The binder covered a patch of strands and adjoining loops on a streptococcal transcobalamin-like C-terminal domain-containing protein. Aromatic and methionine side chains in this patch were interspersed with polar and acidic ones. All structures and effects on binding described here were computed predictions, not measurements.

Target sequence: MKKMLKPVILASSLFLLAACAKDDANKKPEADEVKVTVSVKPEGEKADKKEVIVDQDDSVLEALDEAFDVEDDNGFVTEIEGHKQDPAKNLYWMYKVNGKMANKGAEENIVKDGDKIEFYQEVSN

Starting binder sequence: NRLRRIIDEILDRAKDEDASPSDIQYLIFRLDQILNMQIKAIKKAAKKAGGSKDAKAEAKKEIKELREMFKDAFKKLEDRFEEKAAAAQ

Computed backbone of the complex, before any changes:
């Protein structure tokens, strides 16, 4: 005989009430902010690097925009500090986090404390 | 569907044997941009319809369906990216 030991409905009801009332208010850590490093390397130029403090829920794009002057088109970075992409040369802004090439758009990638974010121009087809 | 065709073109470009990891990264960023454009258009249409409870509910449903349409494509690009990134070592 397979045994379902408990009234699951009661547990589900308590969980839902607790989730609605308490998890938003009480689960935030004491530090709401993270510190990240953002560097920007235009083609043929030296990298410029800044440390910034942002919210723990901020994206890579939000961290970049805190550190530098950024233009984007629906999350696709088109210009940083006056350095525009160049579609005629297939030259675009790419980025990596902690030495690894990103596999998410900059708006979808949430920063972590201590992240090293590097934006650079690269030929991509 | 025109949007399906655009997604399929991106996926076809990712299959190129000569595609570098940065080529796949670029395609991921483009697919993300296209999704964001579509979501923005859906939200704008809901606002133009008066922003009613029914209009917002319909927009939310459309966005969910749209994200499901893109979900397989993102996974394929991410898998292809990891394959190419590993091979580049």
């Amino acid at each position: 005989m397979k045994k379902m030991l408990k009234p699951v409905i009661l547990a589900s009801s308590l969980f839902l009430l607790a989730a609605c009332a308490k998890d938003d208010a009480n689960k935030k850590p004491e530090a709401d902010e993270v510190k990240v490093t953002v560097s920007v390397k235009p083609e043929g130029e030296k990298a410029d690097k800044k440390e910034v403090i942002v919210d723990q829920d901020d994206s890579v794009l939000e961290a970049l925009d805190e550190a530098f002057d950024v233009e984007d088109d629906n999350g696709f970075v088109t210009e940083i500090e006056g350095h525009k992409q160049d579609p005629a040369k297939n030259l675009y802004w790419m980025y990596k986090v902690n030495g690894k090439m990103a596999n998410k758009g900059a708006e979808e990638n949430i920063v972590k404390d201590g992240d090293k974010i590097e934006f650079y121009q690269e030929v991509s087809n | 569907n025109r949007l399906r065709r655009i997604i399929d073109e991106i996926l076809d470009r990712a299959k190129d044997e000569d595609a570098s990891p940065s080529d796949i990264q670029y395609l991921i960023f483009r697919l993300d941009q296209i999704l964001n454009m579509q979501i923005k258009a859906i939200k704008k249409a809901a606002k133009k319809a008066g922003g009613s409870k029914d209009a917002k509910a319909e927009a939310k449903k459309e966005i969910k369906e749209l994200r499901e349409m893109f979900k397989d494509a993102f996974k394929k690009l991410e898998d292809r990216f990891e394959e190419k990134a590993a091979a580049a070592q």

The 89-residue helical minibinder lay against the target mainly through helix 2. That helix ran from target Glu122 and Ser124, across Met94 and Phe76, to Asp73 and Asn74, while helix 3 reached target Met101 and Asn103. Each trial edited the best binder so far, called the parent sequence.

## Trial 1: D23N

The predicted interface with D23N was likely as good as that of the parent sequence. Near the start of helix 2, binder Asp23 had rested against target Asn125 and hydrogen-bonded to its backbone. Asparagine kept that bond and added a backbone hydrogen bond with target Ser124, although binder Tyr26 lost contact with that serine. The negative charge seemed dispensable, but the edit was not kept.

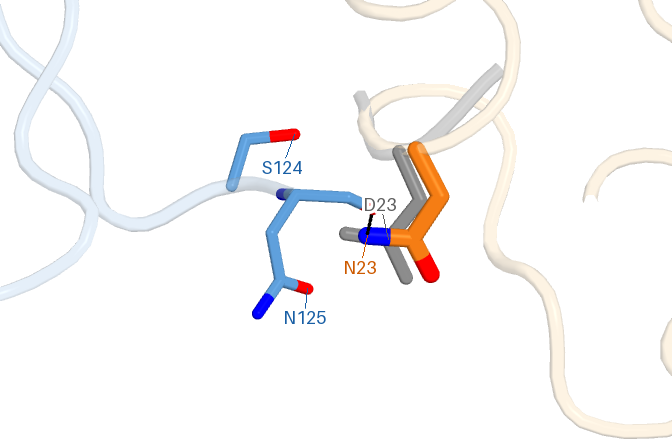
D23N beside target Ser124 and Asn125, with the old side chain in gray, the new one in orange and target residues in blue. In every panel, a dashed line is a polar contact in that particular model; only those that persist from model to model count as bonds in the text.

## Trial 2: S22D

Following S22D, the binder was predicted to bind far more weakly. Binder Ser22, in helix 2, had hydrogen-bonded to target Glu122 and Ser124, whereas the variant could not be placed reliably on the target. Aspartate probably brought a repulsive negative charge too close to Glu122.

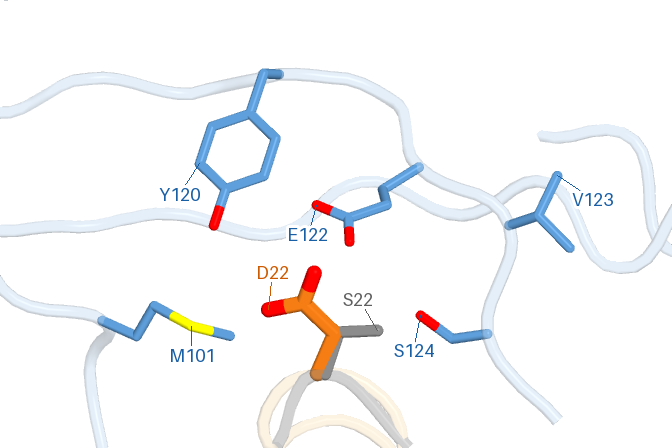
S22D overlaid on the parent pose, near target Met101, Glu122 and Ser124.

## Trial 3: D32G and N36F

When D32G and N36F were applied to helix 2, contact was expected to weaken sharply. Binder Asp32 had lain against target Gly105, near the like charge of Glu108, and binder Asn36 had hydrogen-bonded to the backbone of target Asn74. No dependable binding arrangement emerged. Glycine can destabilize a helix, and a phenylalanine side chain cannot make that hydrogen bond, so either edit could have been responsible.

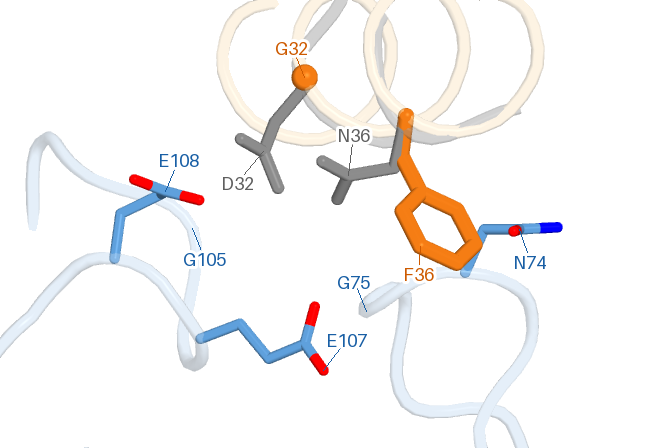
D32G and N36F overlaid on the parent pose, near target Asn74, Gly105 and Glu108.

## Trial 4: Y26F and Q33V

With Y26F and Q33V, the modelled interface was much worse than that of the parent sequence. Binder Tyr26, in helix 2, had contacted target Phe76, Tyr92, Met94, Ser124 and Asn125. Further along, binder Gln33 had hydrogen-bonded to the side chain and backbone of target Asp73. The variant's position was uncertain. Valine removed the bonding amide and phenylalanine removed a hydroxyl, but their effects could not be separated.

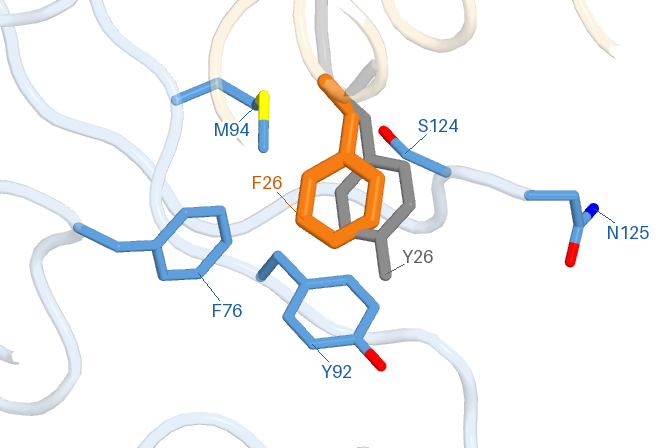
Y26F overlaid on the parent pose, among target Phe76, Tyr92, Met94, Ser124 and Asn125.

## Trial 5: R30W

After R30W, predicted binding was far weaker. Binder Arg30, in helix 2, had rested on target Phe76, and the variant found no well-defined placement. Arginine can lay its flexible chain and flat, charged tip against an aromatic ring, an arrangement that neutral, rigid tryptophan may have failed to reproduce.

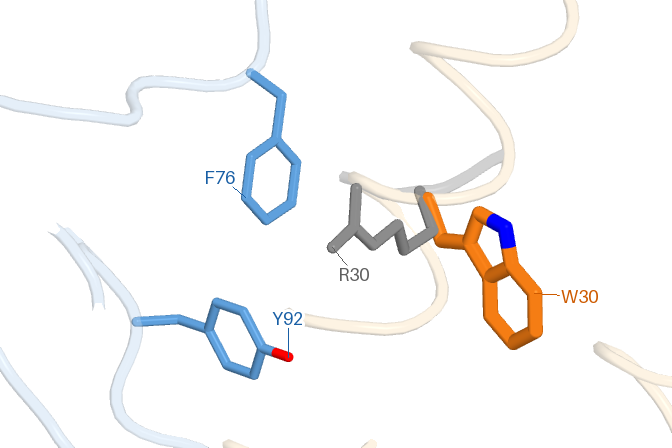
R30W overlaid on the parent pose, beside target Phe76 and Tyr92.

## Trial 6: S22V and F70Y

Applying S22V and F70Y was expected to strengthen contact with the target. Binder Val22 gave up the serine's hydrogen bonds but nestled against target Met94, Met101, Glu122 and Ser124. Binder Asp23 gained a hydrogen bond to Ser124, while binder Tyr26 left target Asn125. Position 70, in helix 3, made no lasting target contact with either side chain.

A small nonpolar group beside the methionines was a plausible source of the gain, although neither edit was tested alone. Both entered the parent sequence.

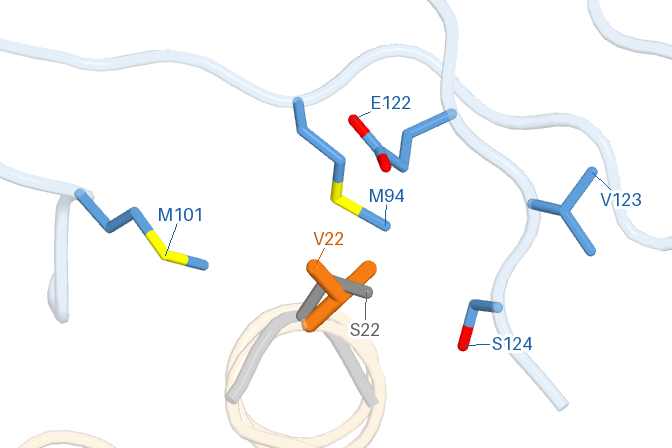
S22V among target Met94, Met101, Glu122 and Ser124.

## Trial 7: F81L

The interface predicted for F81L was likely better than that of the parent sequence. In helix 3, binder Leu81 touched target Met101 and Asn103, just as phenylalanine had. Binder Val22 lost contact with Met101, and binder Asn36 lost a hydrogen bond to target Glu107. These contacts did not explain the gain, though the smaller leucine may have fitted the loop more easily. The edit was carried forward.

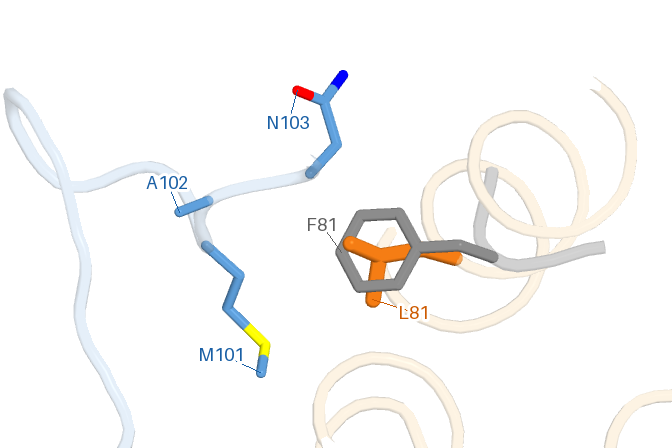
F81L beside target Met101, Ala102 and Asn103.

## Trial 8: D32S

Following D32S, the binder was predicted to bind about as strongly as before. Serine replaced the like-charge pairing of binder Asp32 and target Glu108 with a hydrogen bond, and binder Asn36 gained hydrogen bonds to target Glu107 and Glu108. However, the salt bridge between binder Arg67 and Glu108 disappeared. Gains and losses may have cancelled, and the edit was not adopted.

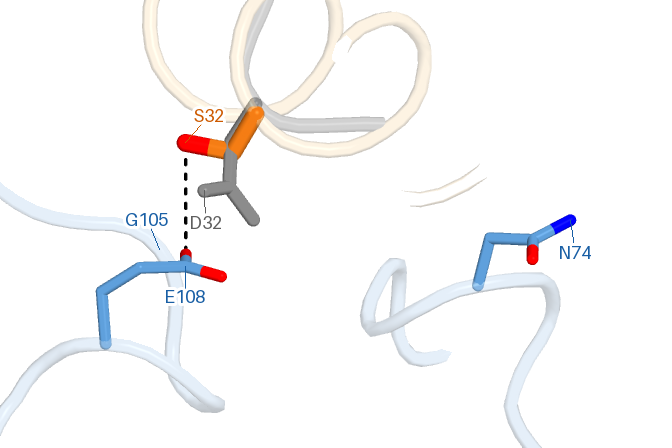
D32S near target Asn74, Gly105 and Glu108.

## Trial 9: F29N and E78S

When F29N and E78S were introduced, contact was expected to weaken. Binder Phe29, midway along helix 2, had lain against target Phe76, Met94, Tyr95, Lys104 and Gly105. Asparagine retained only Phe76 and added a hydrogen bond to the backbone of target Trp93. In helix 3, binder Ser78 only grazed target Asn103, on which glutamate had rested.

Binder Asp32 gained hydrogen bonds to the backbone of target Ala106 and Glu107. However, binder Val22 left target Met94, and binder Gln33 and Asn36 lost hydrogen bonds to target Asp73 and Asn74. The new polar contacts apparently did not make up for the losses caused by the pair.

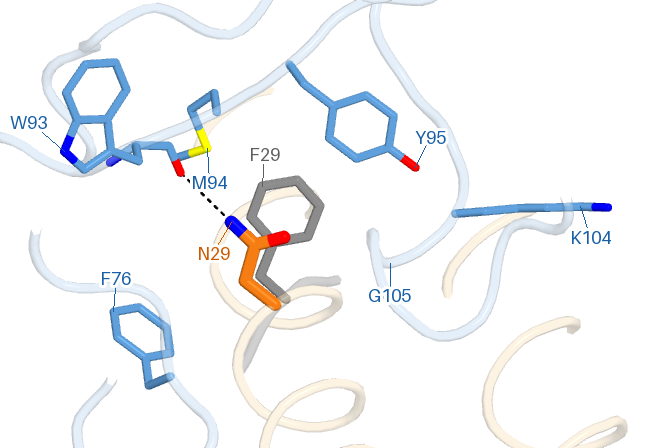
F29N among target Phe76, Trp93, Met94, Tyr95, Lys104 and Gly105.

## Trial 10: S20R and F29N

With S20R and F29N, the modelled interface was roughly equal to that of the parent sequence. Binder Asn29 kept only target Phe76 from the ring's former partners. In the loop before helix 2, binder Ser20 had made no stable contact, but arginine hydrogen-bonded to the backbone of target Val123. Nearby, binder Val22 took over the contact with target Met101 from binder Pro21. The new bond may have offset the missing ring, but the pair was not retained.

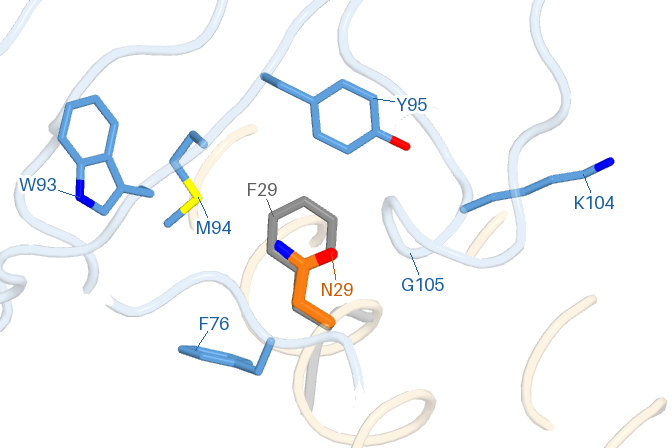
F29N shown with target Phe76, Met94, Tyr95 and Lys104.

## Trial 11: Y26N

After Y26N, the binder was predicted to bind much more weakly. Binder Asn26 still touched target Met94 and Ser124 and hydrogen-bonded to the latter. It no longer reached target Phe76 or Tyr92, and the binder shifted on the surface. The large ring had probably helped fix helix 2 against these aromatic residues.

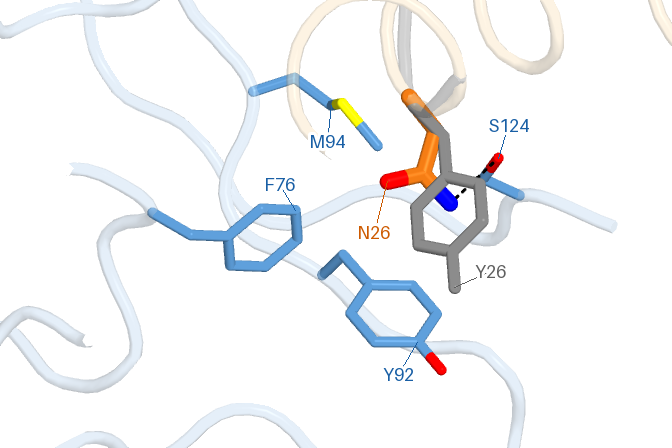
Y26N among target Phe76, Tyr92, Met94 and Ser124.

## Trial 12: Q25N

Applying Q25N was expected to weaken contact greatly. Binder Gln25, in helix 2, had lain against target Met94 and Met101 while hydrogen-bonding to the backbone of target Tyr95 and Ala102. The variant had no reliable placement. Asparagine carries the same amide on a chain one carbon shorter, which probably left those backbone groups out of reach.

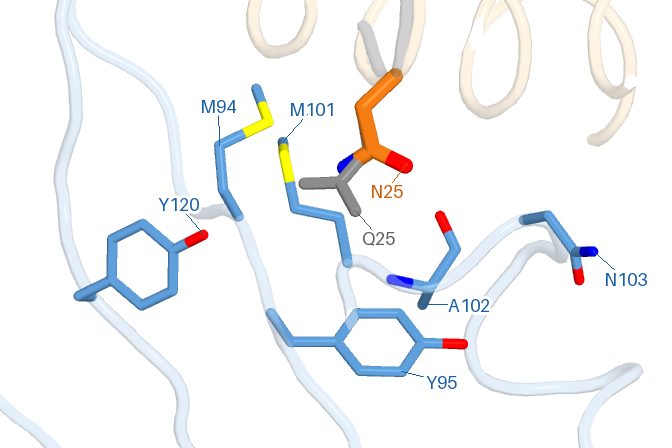
Q25N overlaid on the parent pose, near target Met94, Tyr95, Met101 and Ala102.

## Trial 13: R30M

The computed interface for R30M was far worse than that of the parent sequence. The contact between binder Arg30 and target Phe76 gave way to an unresolved binding arrangement. Methionine is long and flexible, so bulk alone seemed unlikely to explain the losses at this position. Both methionine and tryptophan lack arginine's positive charge, which may have favored the Phe76 ring or the acidic target surface.

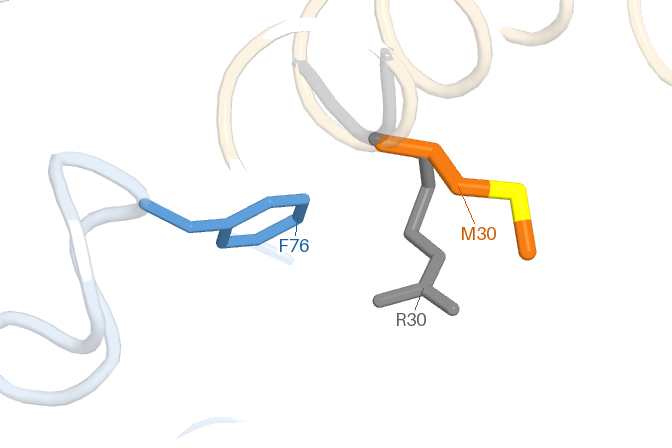
R30M overlaid on the parent pose, beside target Phe76.

## Trial 14: F29N

Following F29N alone, predicted binding was far weaker. Binder Asn29 touched target Phe76 but lost the ring's contacts with Met94, Tyr95, Lys104 and Gly105. Binder Leu81 also left target Met101, while binder Lys40 gained a hydrogen bond to target Asn74. The small polar side chain probably left the middle of the interface underfilled. This result supported the inference that S20R had compensated in trial 10.

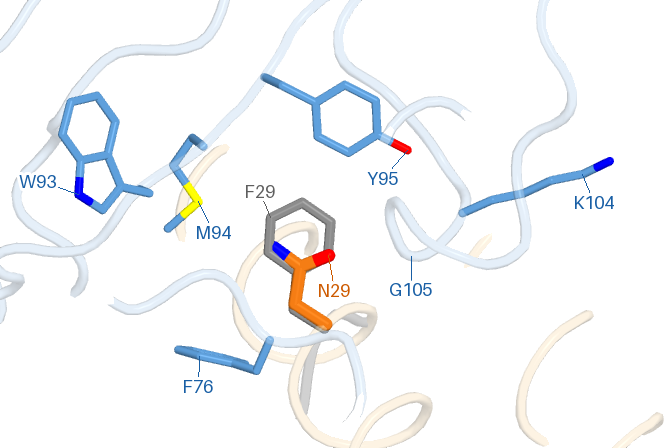
F29N near target Phe76, Met94, Tyr95, Lys104 and Gly105.

## Trial 15: Q25F

When Q25F was applied, contact was expected to weaken severely, and the binder's position became uncertain. Phenylalanine might in principle suit target Met94 and Met101. Its ring, however, could not replace the hydrogen bonds from binder Gln25 to the backbone of target Tyr95 and Ala102, and it may also have crowded the site.

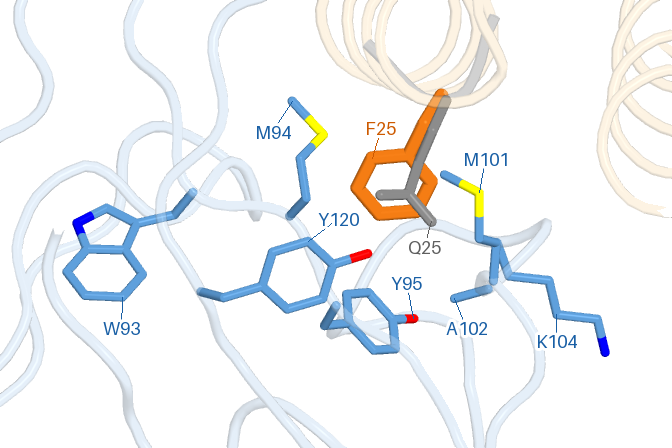
Q25F overlaid on the parent pose, near target Met94, Tyr95, Met101 and Ala102.

## Trial 16: F29N and F74N

With F29N and F74N, the predicted interface was likely worse than that of the parent sequence. Binder Asn29 again retained only target Phe76, and binder Lys40 again hydrogen-bonded to target Asn74. In binder helix 3, Phe74 had made no persistent target contact, and its replacement merely brushed target Asn103 and Lys104. The decline was milder than with F29N alone, a difference these marginal contacts did not clearly explain.

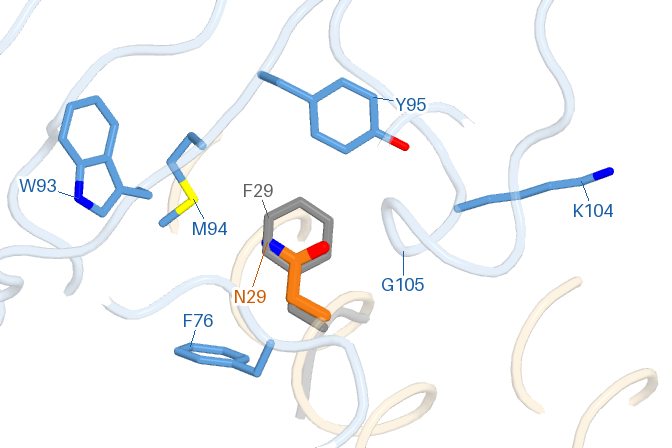
F29N with target Phe76, Trp93, Met94 and Tyr95.

## Trial 17: Q25L

After Q25L, the binder was predicted to bind far more weakly and had no trustworthy placement. Leucine is close in size to binder Gln25 but cannot use its side chain to bond with the backbone of target Tyr95 and Ala102. Together with the asparagine and phenylalanine variants, this suggested that the site needed both the amide and the reach of glutamine.

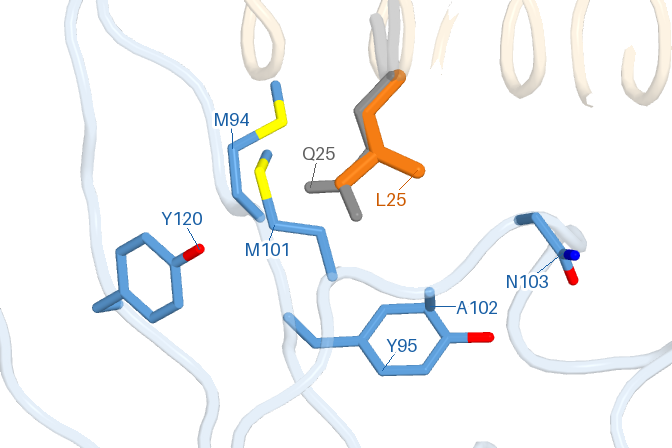
Q25L overlaid on the parent pose, near target Met94, Tyr95, Met101 and Ala102.

## Trial 18: L11V and S20R

With L11V and S20R applied, contact was expected to persist essentially unchanged. Binder position 11, in helix 1, had no regular target contact before or after. Binder Arg20 again hydrogen-bonded to the backbone of target Val123, but binder Val22 and Asp23 lost interactions with target Ser124, and binder Leu81 left target Met101. These changes may have balanced, and neither edit was kept.

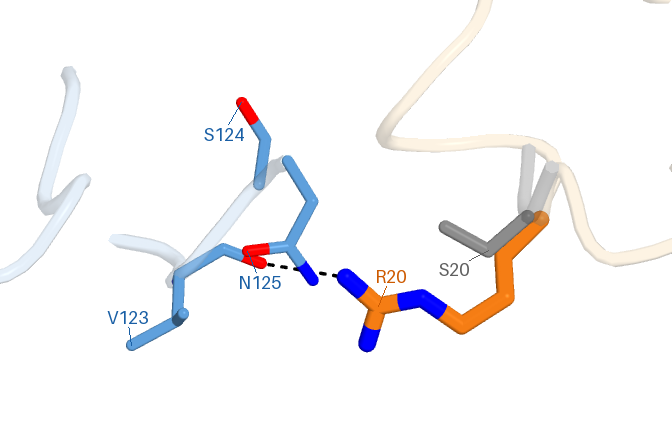
S20R beside target Val123, Ser124 and Asn125.

## The resulting design

The best design came from trial 7 and carried S22V, F70Y and F81L. Its interface was predicted with confidence and was better than that of the starting binder.

Final binder sequence: NRLRRIIDEILDRAKDEDASPVDIQYLIFRLDQILNMQIKAIKKAAKKAGGSKDAKAEAKKEIKELREMYKDAFKKLEDRLEEKAAAAQ

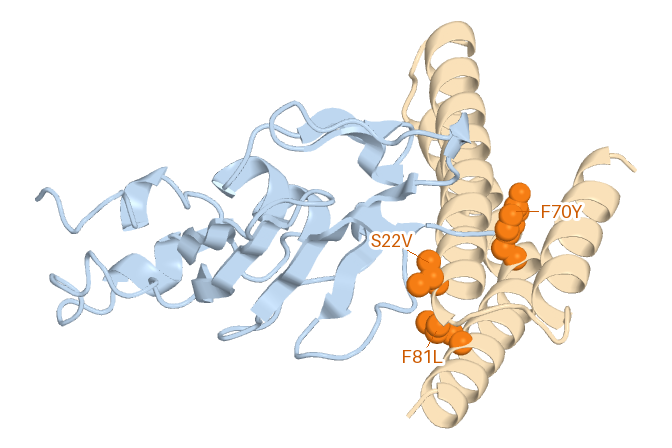
The whole final complex, with the target in pale blue, the binder in pale orange and side chains that differ from the start as orange spheres.

## What the target wants from a binder

The predictions favored an interface carried by binder positions 25, 26, 29 and 30 on helix 2. Position 25 needed glutamine, apparently to reach the backbone of target Tyr95 and Ala102. Positions 26 and 29 favored aromatic rings, tyrosine and phenylalanine, over target Phe76 and Met94. Position 30 favored arginine against Phe76. Binder Gln33 and Asn36 supplied hydrogen bonds to target Asp73 and Asn74, although their individual importance was not isolated.

At the margins, the predictions favored leucine at binder position 81 against target Met101 and Asn103. They also favored valine at position 22 beside target Met94, tested only together with Tyr70. Asparagine at position 23 and serine at position 32 were tolerated, as was arginine at position 20 in the pairs tried.

The predictions argued against a negative charge at binder position 22, a shorter or nonpolar side chain at 25, and an uncharged replacement at 30. They also disfavored trading the ring at 26 or 29 for a small polar group, since added hydrogen bonds seldom made up for the lost packing.